# Redesigning a nanobody against an acyl carrier protein

The starting design was a 121-residue nanobody, numbered here sequentially rather than by an antibody scheme: QVQLVESGGGLVQAGGSLRLSCAASGFTFSNHVVRWYRQAPGKEREWVAAIDASGGRTYYADSVKGRFTISRDNAKNTVYLQMNSLKPEDTAVYYCNVMVLRGPLILINYWGQGTQVTVSA

Its target was an acyl carrier protein from Actinomycetes: MNVHQATALFRRVLENPEVTAESDFFDAGGDSLLATRVLSAVARDHGVELTFEDFLLAPTPATLAGAVSAGAVSGGAVSGGAVPTGAVSGGAVSAGAVSDGAVSGGPR

The predicted pose of the binder on its target:
Amino acid sequence: MNVHQATALFRRVLENPEVTAESDFFDAGGDSLLATRVLSAVARDHGVELTFEDFLLAPTPATLAGAVSAGAVSGGAVSGGAVPTGAVSGGAVSAGAVSDGAVSGGPR
Amino acid sequence: QVQLVESGGGLVQAGGSLRLSCAASGFTFSNHVVRWYRQAPGKEREWVAAIDASGGRTYYADSVKGRFTISRDNAKNTVYLQMNSLKPEDTAVYYCNVMVLRGPLILINYWGQGTQVTVSA
């Protein structure tokens, strides 16, 4: 998933053409039900299963695209889900112990 | 009686550093994602950073990546935002945020009152 695809998904689900790559889903009119629609579309179209918590962590089209790409077969950890940038396994010092990360939401 | 209180804001010169804190009362952070937002005068509020419940996963907006670090101390029920290499464009009121699912369809959105950060050239 690229940023353009993520932005289009937000615009479609929120019915809000003003959404940009930097727009927060919940500030742009999202709620828990609409978030579920986004996550279902990501699972269906990109094969990446994200949780609601994963979405709260990556709430913009830009960050969602990054999270989905990190979980994709060719681009990221398909299982272990370690969080990459800024706070990775060793660098994720507060990562609840570099333990096995989220499966779908983040290779970090 | 959930209350989030930000602190640590102030006036700083460009290139300087500040550390913001968000302390919770009536609420325990340990099971929740905590997020930082900011709003500059005349602009829409923008998301800045997020940290998961354990602190294992952190995410940043592109505009602050590499300069800001979010962390948490669950024993103190507090989340921090370390801001380094500050620029005048970082001038804003900074808010912490928690969203809590209280039931299948009930999403509660908690905001602090904010702390002002001013970065002078």

All structures and effects on binding were computed, so they are plausible estimates and not measurements.

In the starting model, binder V33, A50, D52 and Y59 surrounded target L57, while M99, L101 and L107 of CDR3 covered target F26, F52 and L56. Binder R35, R45 and R57 formed salt bridges with target D24, D27 and D54, respectively. From the framework, Y37 hydrogen-bonded to target D24, W47 rested on target P59 and T63, and D62 lay near the like-charged target E22. This design was the first baseline.

## 1. L101V

Binder L101 in CDR3 lay against target F52. When L101V was assessed, it was predicted to underperform the baseline. Valine made no steady contact and the pose shifted, probably because the shorter side chain could not reach the aromatic ring.

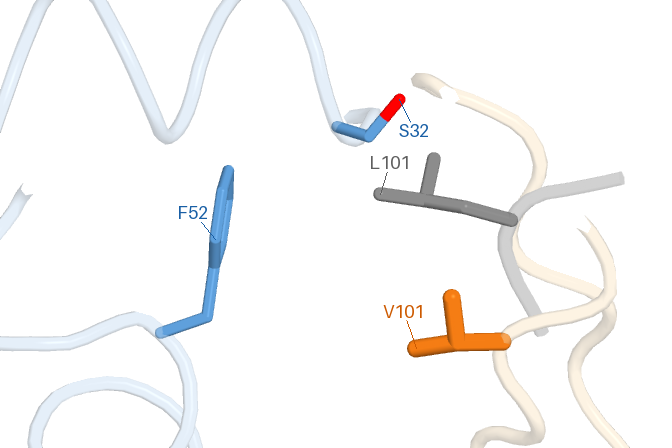
L101V beside target S32 and F52, with the old side chain gray, the new one orange and target residues blue. Dashes in these pictures mark polar contacts in a single prediction; some don't hold up in repeat predictions, and the text doesn't count them.

## 2. V33A

Binder V33 in CDR1 touched target E53, L56 and L57. Compared with the baseline, V33A produced far looser predicted binding. The variant could not be placed reliably, and the loss of two methyl groups may have left a gap beside the target leucines.

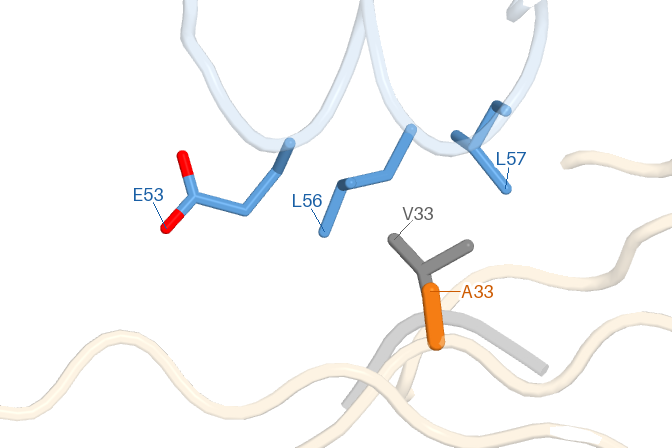
V33A with target E53, L56 and L57.

## 3. G55D

Binder G55 in CDR2 had no consistent target partner. The G55D variant's predicted binding was judged worse than the baseline's. Aspartate found no partner either, but the pose shifted and brought binder D52 near target E53. Extra negative charge plausibly suited this acidic surface poorly.

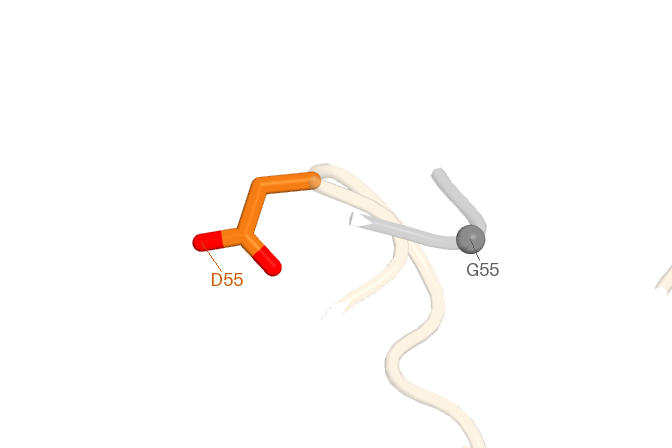
G55D, with the old binder laid onto the new pose and no target residue close enough to draw.

## 4. R35D, P104L and L105F

Binder R35 in CDR1 paired with target D24 and leaned on target L56, while P104 and L105 in CDR3 grazed target S32. With R35D, P104L and L105F applied, binding was expected to weaken greatly. No dependable pose emerged. Reversing the charge opposite target D24 was a likely cause, though it was not tested alone.

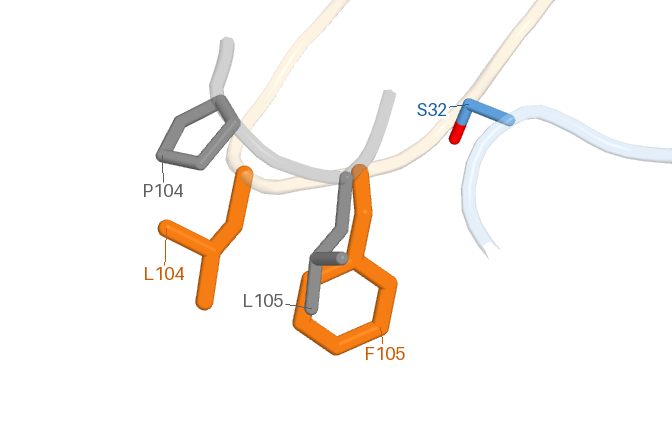
L105F and P104L near target S32, with the variant laid onto the baseline pose.

## 5. G55Y, T58L and L107F

Here G55Y, T58L and L107F were examined together. Binder G55 and T58 had no lasting contacts, whereas L107 in CDR3 met target F26 and F52. Predicted binding was sharply diminished. The placement was uncertain, and while added bulk may have spoiled the fit, no single change could be blamed.

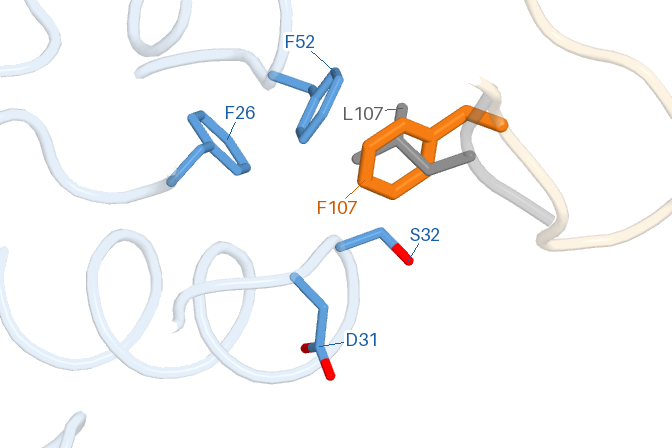
L107F among target F26, D31, S32 and F52, with the variant laid onto the baseline pose.

## 6. D52Y

Binder D52 in CDR2 sat against target L57. On assessment, D52Y fell far short of the baseline in predicted binding. No reliable pose was found, perhaps because there was too little room for a tyrosine ring.

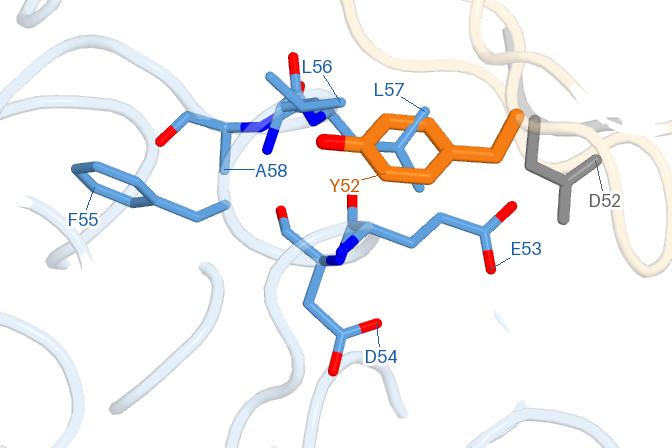
D52Y beside target E53 through A58, with the variant laid onto the baseline pose.

## 7. S54G, G55D and P104G

Binder S54 and G55 lacked steady contacts, and P104 only brushed target S32. Together, S54G, G55D and P104G produced much looser modelled binding than the baseline. The complex had no trustworthy pose. G55D had already been unfavorable alone, and the new glycines may have made both loops too flexible.

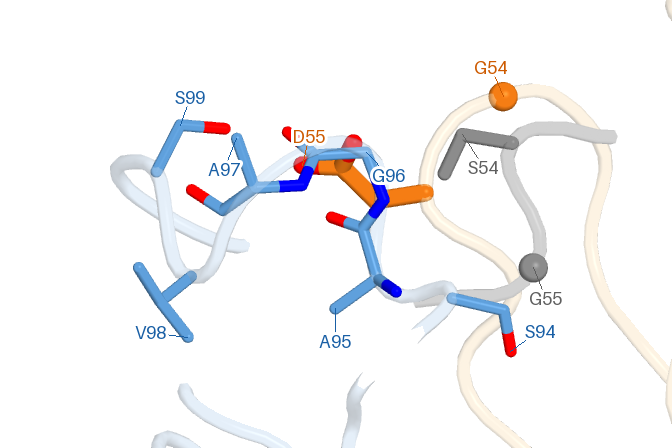
G55D and S54G near target S94 through S99, with the variant laid onto the baseline pose.

## 8. G103P

Binder G103 in CDR3 made no stable target contact. The G103P variant's predicted binding was judged better, and it became the baseline. The pose was different, but proline gained no steady partner. It may have helped by stiffening the loop in a useful shape.

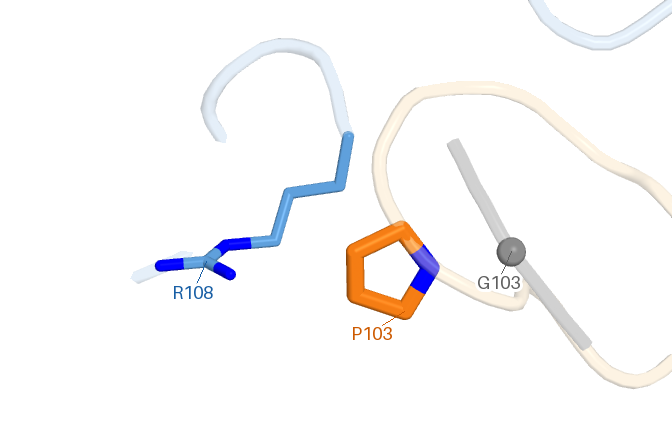
G103P with target R108.

## 9. T28S, A53E and R102L

Binder T28, A53 and R102, one in each CDR, had no regular target partners. With T28S, A53E and R102L applied, binding was expected to strengthen, and all three joined G103P in the baseline. The pose shifted, and among the new residues only binder E53 reached the target, grazing target E53. That meeting of like charges did not explain the gain, which belonged to the set as a whole.

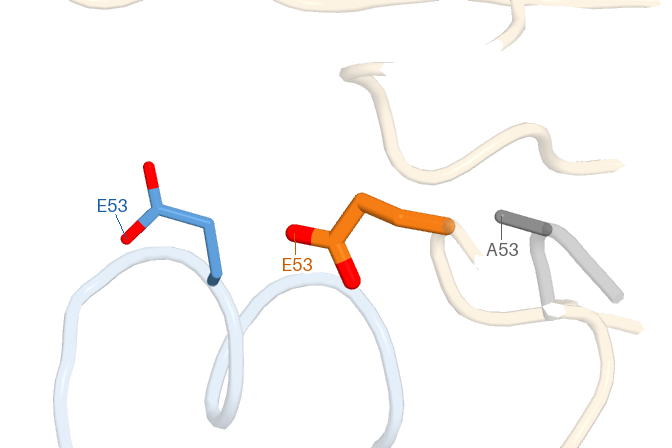
Binder A53E beside target E53.

## 10. I108L

Here I108L was examined, at a CDR3 position without steady target contact. Predicted binding was essentially unaffected, and the baseline kept isoleucine. The pose shifted, but leucine also found no partner, consistent with a mild swap outside the interface.

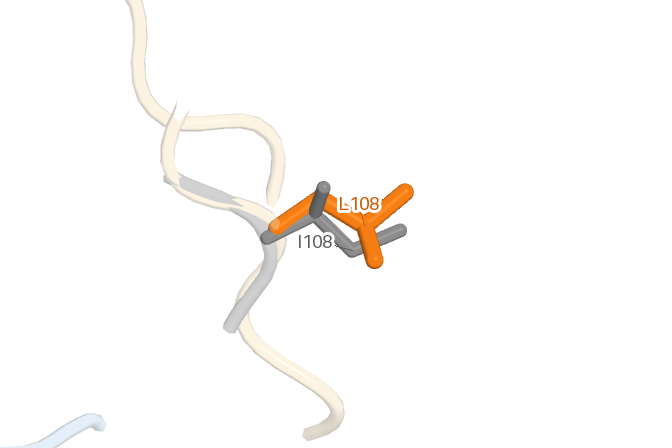
I108L, with the old binder laid onto the new pose and no target residue close enough to draw.

## 11. L107F

Binder L107 spanned target F26 and F52. Assessed alone, L107F was predicted to underperform the baseline by a wide margin. In the shifted pose, phenylalanine kept target F52 but lost F26. A rigid ring apparently fitted this aromatic pair less well than leucine did.

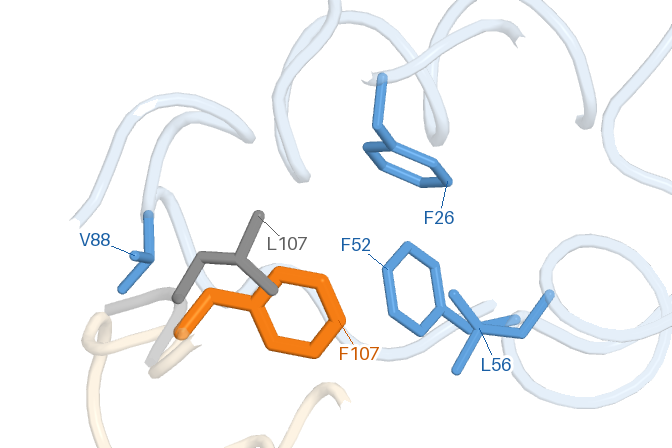
L107F with target F26, F52, L56 and V88, with the old binder laid onto the new pose.

## 12. L105F

In the baseline, binder L105 rested on target S32 and made a backbone hydrogen bond to it. L105F produced looser predicted binding. The pose shifted, and phenylalanine instead touched target G96, with a backbone-to-backbone hydrogen bond to target A97. That glycine-rich tail was probably a more mobile, poorer anchor than target S32.

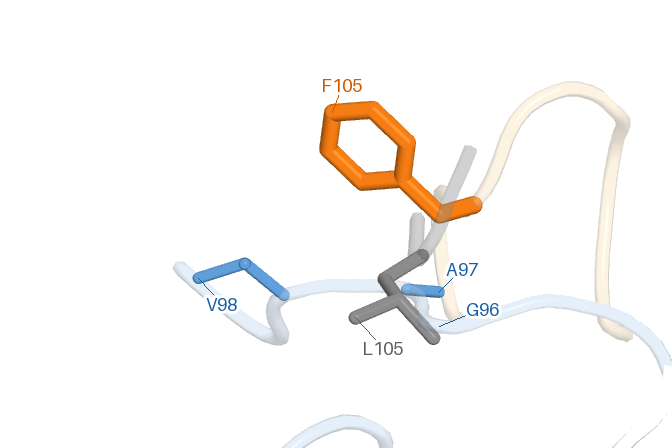
L105F with target G96, A97 and V98, with the old binder laid onto the new pose.

## 13. V33Y, Y59R and M99L

Binder V33 touched target E53, L56 and L57; binder Y59 met target L57 and A58; and binder M99 covered target F26 and L56. The variant carrying V33Y, Y59R and M99L was judged worse than the baseline in predicted binding.

As the pose shifted, binder Y33 kept valine's partners, but R59 retained only target L57, and L99 only target F26. Binder R35 traded its packing against target L56 for a hydrogen bond to that residue's backbone and contact with target P59. Binder W47 lost target P59 and T60, while binder E44 gained a hydrogen bond to target T20. The new polar contacts seemingly did not repay the lost packing, though the three changes could not be separated.

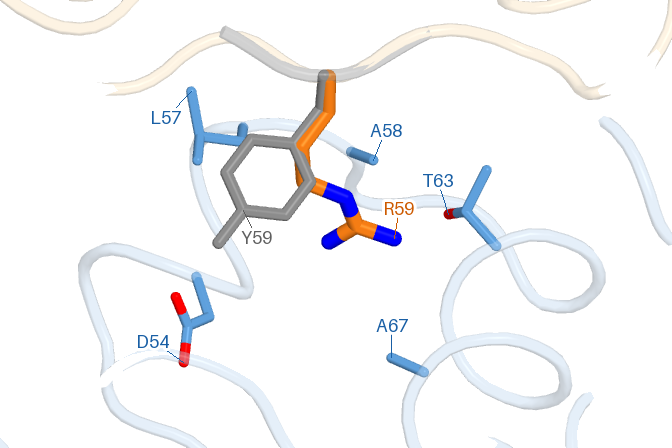
Y59R with target D54, L57, A58, T63 and A67, with the old binder laid onto the new pose.

## 14. V33Y

Binder V33 still sat against target E53, L56 and L57. With V33Y applied alone, binding was expected to weaken greatly. The pose shifted, and both Y33 and R35 of the binder lost their hold on target L56, suggesting that the ring crowded the site. The milder loss in design 13 hinted that its other changes had partly accommodated tyrosine.

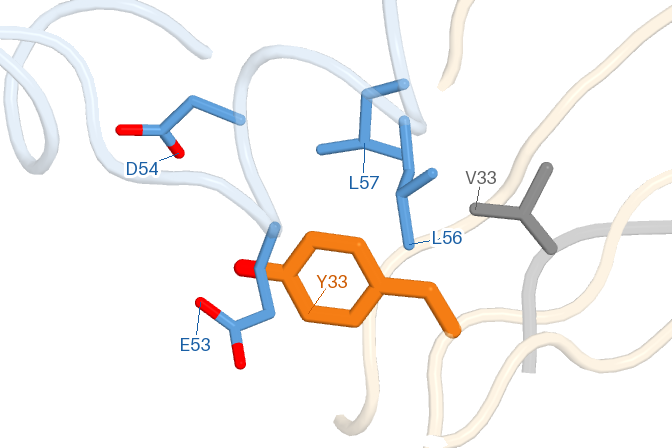
V33Y with target E53, D54, L56 and L57.

## 15. T58A

Here T58A was examined, at a CDR2 position with no consistent target contact. Predicted binding was enhanced, and the change entered the baseline. Alanine had no steady partner in the shifted pose, so direct contacts did not explain the gain.

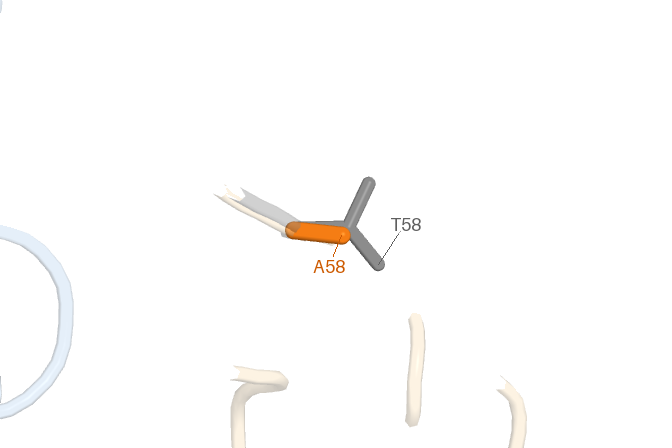
T58A, with the old binder laid onto the new pose and no target residue close enough to draw.

## 16. D52I, L105N and I108W

Binder D52 touched target L57, binder L105 had a backbone hydrogen bond to target S32 and now leaned on target T36, and binder I108 had no partner. Assessed together, D52I, L105N and I108W were predicted to perform far below the baseline. No reliable pose emerged. Lost nonpolar contact at binder position 105 or added bulk at the others might have been responsible.

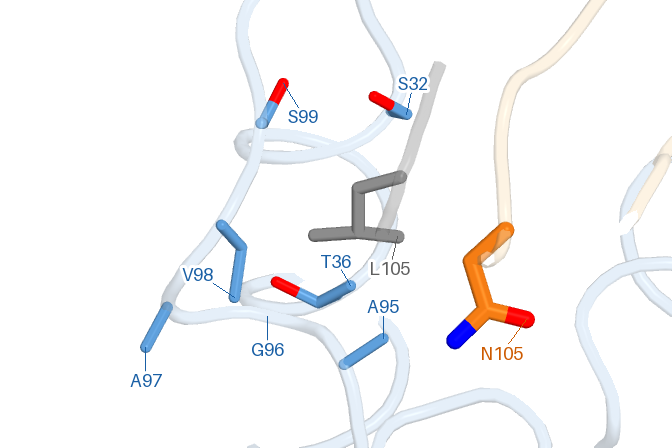
L105N with target S32, T36 and A95 through S99, with the variant laid onto the baseline pose.

## 17. H32L

Binder H32 in CDR1 made no lasting target contact. Compared with the baseline, H32L produced looser predicted binding. The pose shifted and leucine gained no contact, leaving the cause unclear. Histidine may have helped position the neighboring V33.

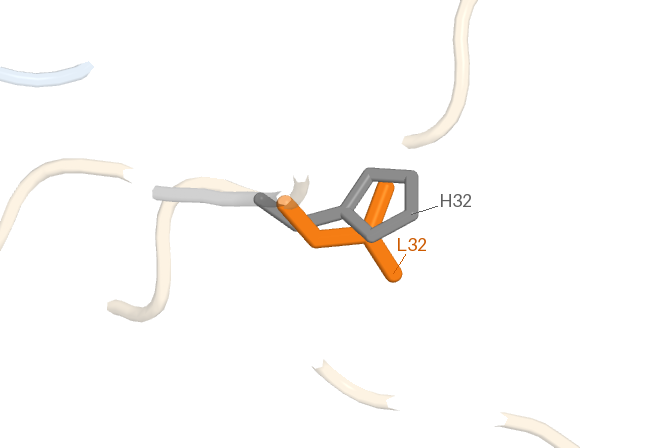
H32L, with no target residue close enough to draw.

## 18. I108L

Binder I108 still lacked a target partner in the baseline that now carried T58A. The I108L variant's predicted binding was judged about equivalent, and the change was not kept. Leucine again made no steady contact despite a shift in pose, suggesting that either isomer served here.

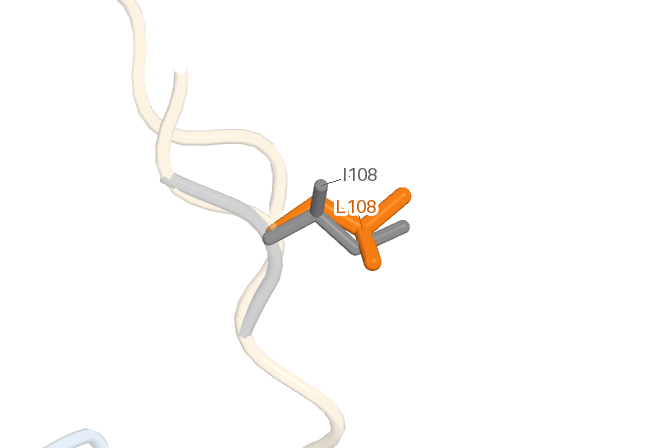
I108L, with the old binder laid onto the new pose and no target residue within drawing range.

## The final design and what the target wants

The best design carried T28S, A53E, T58A, R102L and G103P: QVQLVESGGGLVQAGGSLRLSCAASGFSFSNHVVRWYRQAPGKEREWVAAIDESGGRAYYADSVKGRFTISRDNAKNTVYLQMNSLKPEDTAVYYCNVMVLLPPLILINYWGQGTQVTVSA

It was predicted to bind far better than the start, with a confidently modelled interface. None of the changed residues made a substantial contact, so they probably acted through loop shape and pose. Relative to the start, binder W47 added target T60, binder Y59 added target A58 and T63, binder L105 engaged target S32 and T36, and binder L107 added target D31. The salt bridge from binder R57 to target D54 was gone.

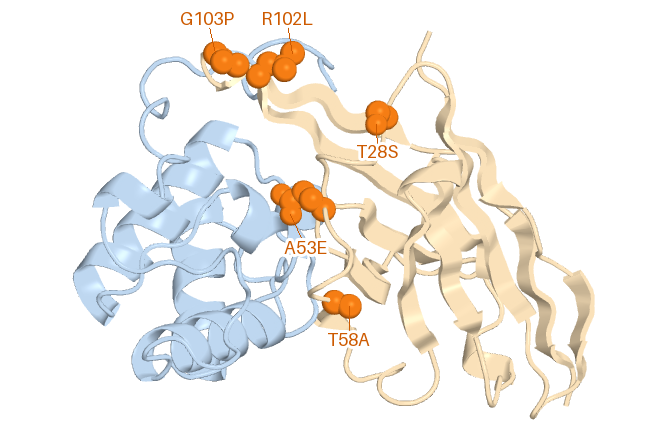
The final complex, with the target pale blue, the binder pale orange and side chains that differ from the start as orange spheres.

The predictions favored closely fitted nonpolar side chains over target F26, F52, L56 and L57. On the binder, that meant valine at 33 and leucines at 101 and 107, supported by M99, with another leucine at 105 beside target S32 and T36. Binder A50 and D52 offered compact side chains to target L57, and W47 and Y59 supplied aromatic surface. Binder R35, Y37 and R45 gave target D24 and D27 positive charges and hydrogen-bond donors, although none was varied alone.

The predictions disfavored shortening binder V33 or L101, putting aromatic rings at 33, 52, 105 or 107, and making the changes G55D or H32L. An acid at binder position 35 was probably also unfavorable. They favored keeping the contact residues and adjusting their neighbors, most clearly with proline at binder position 103 and alanine at 58.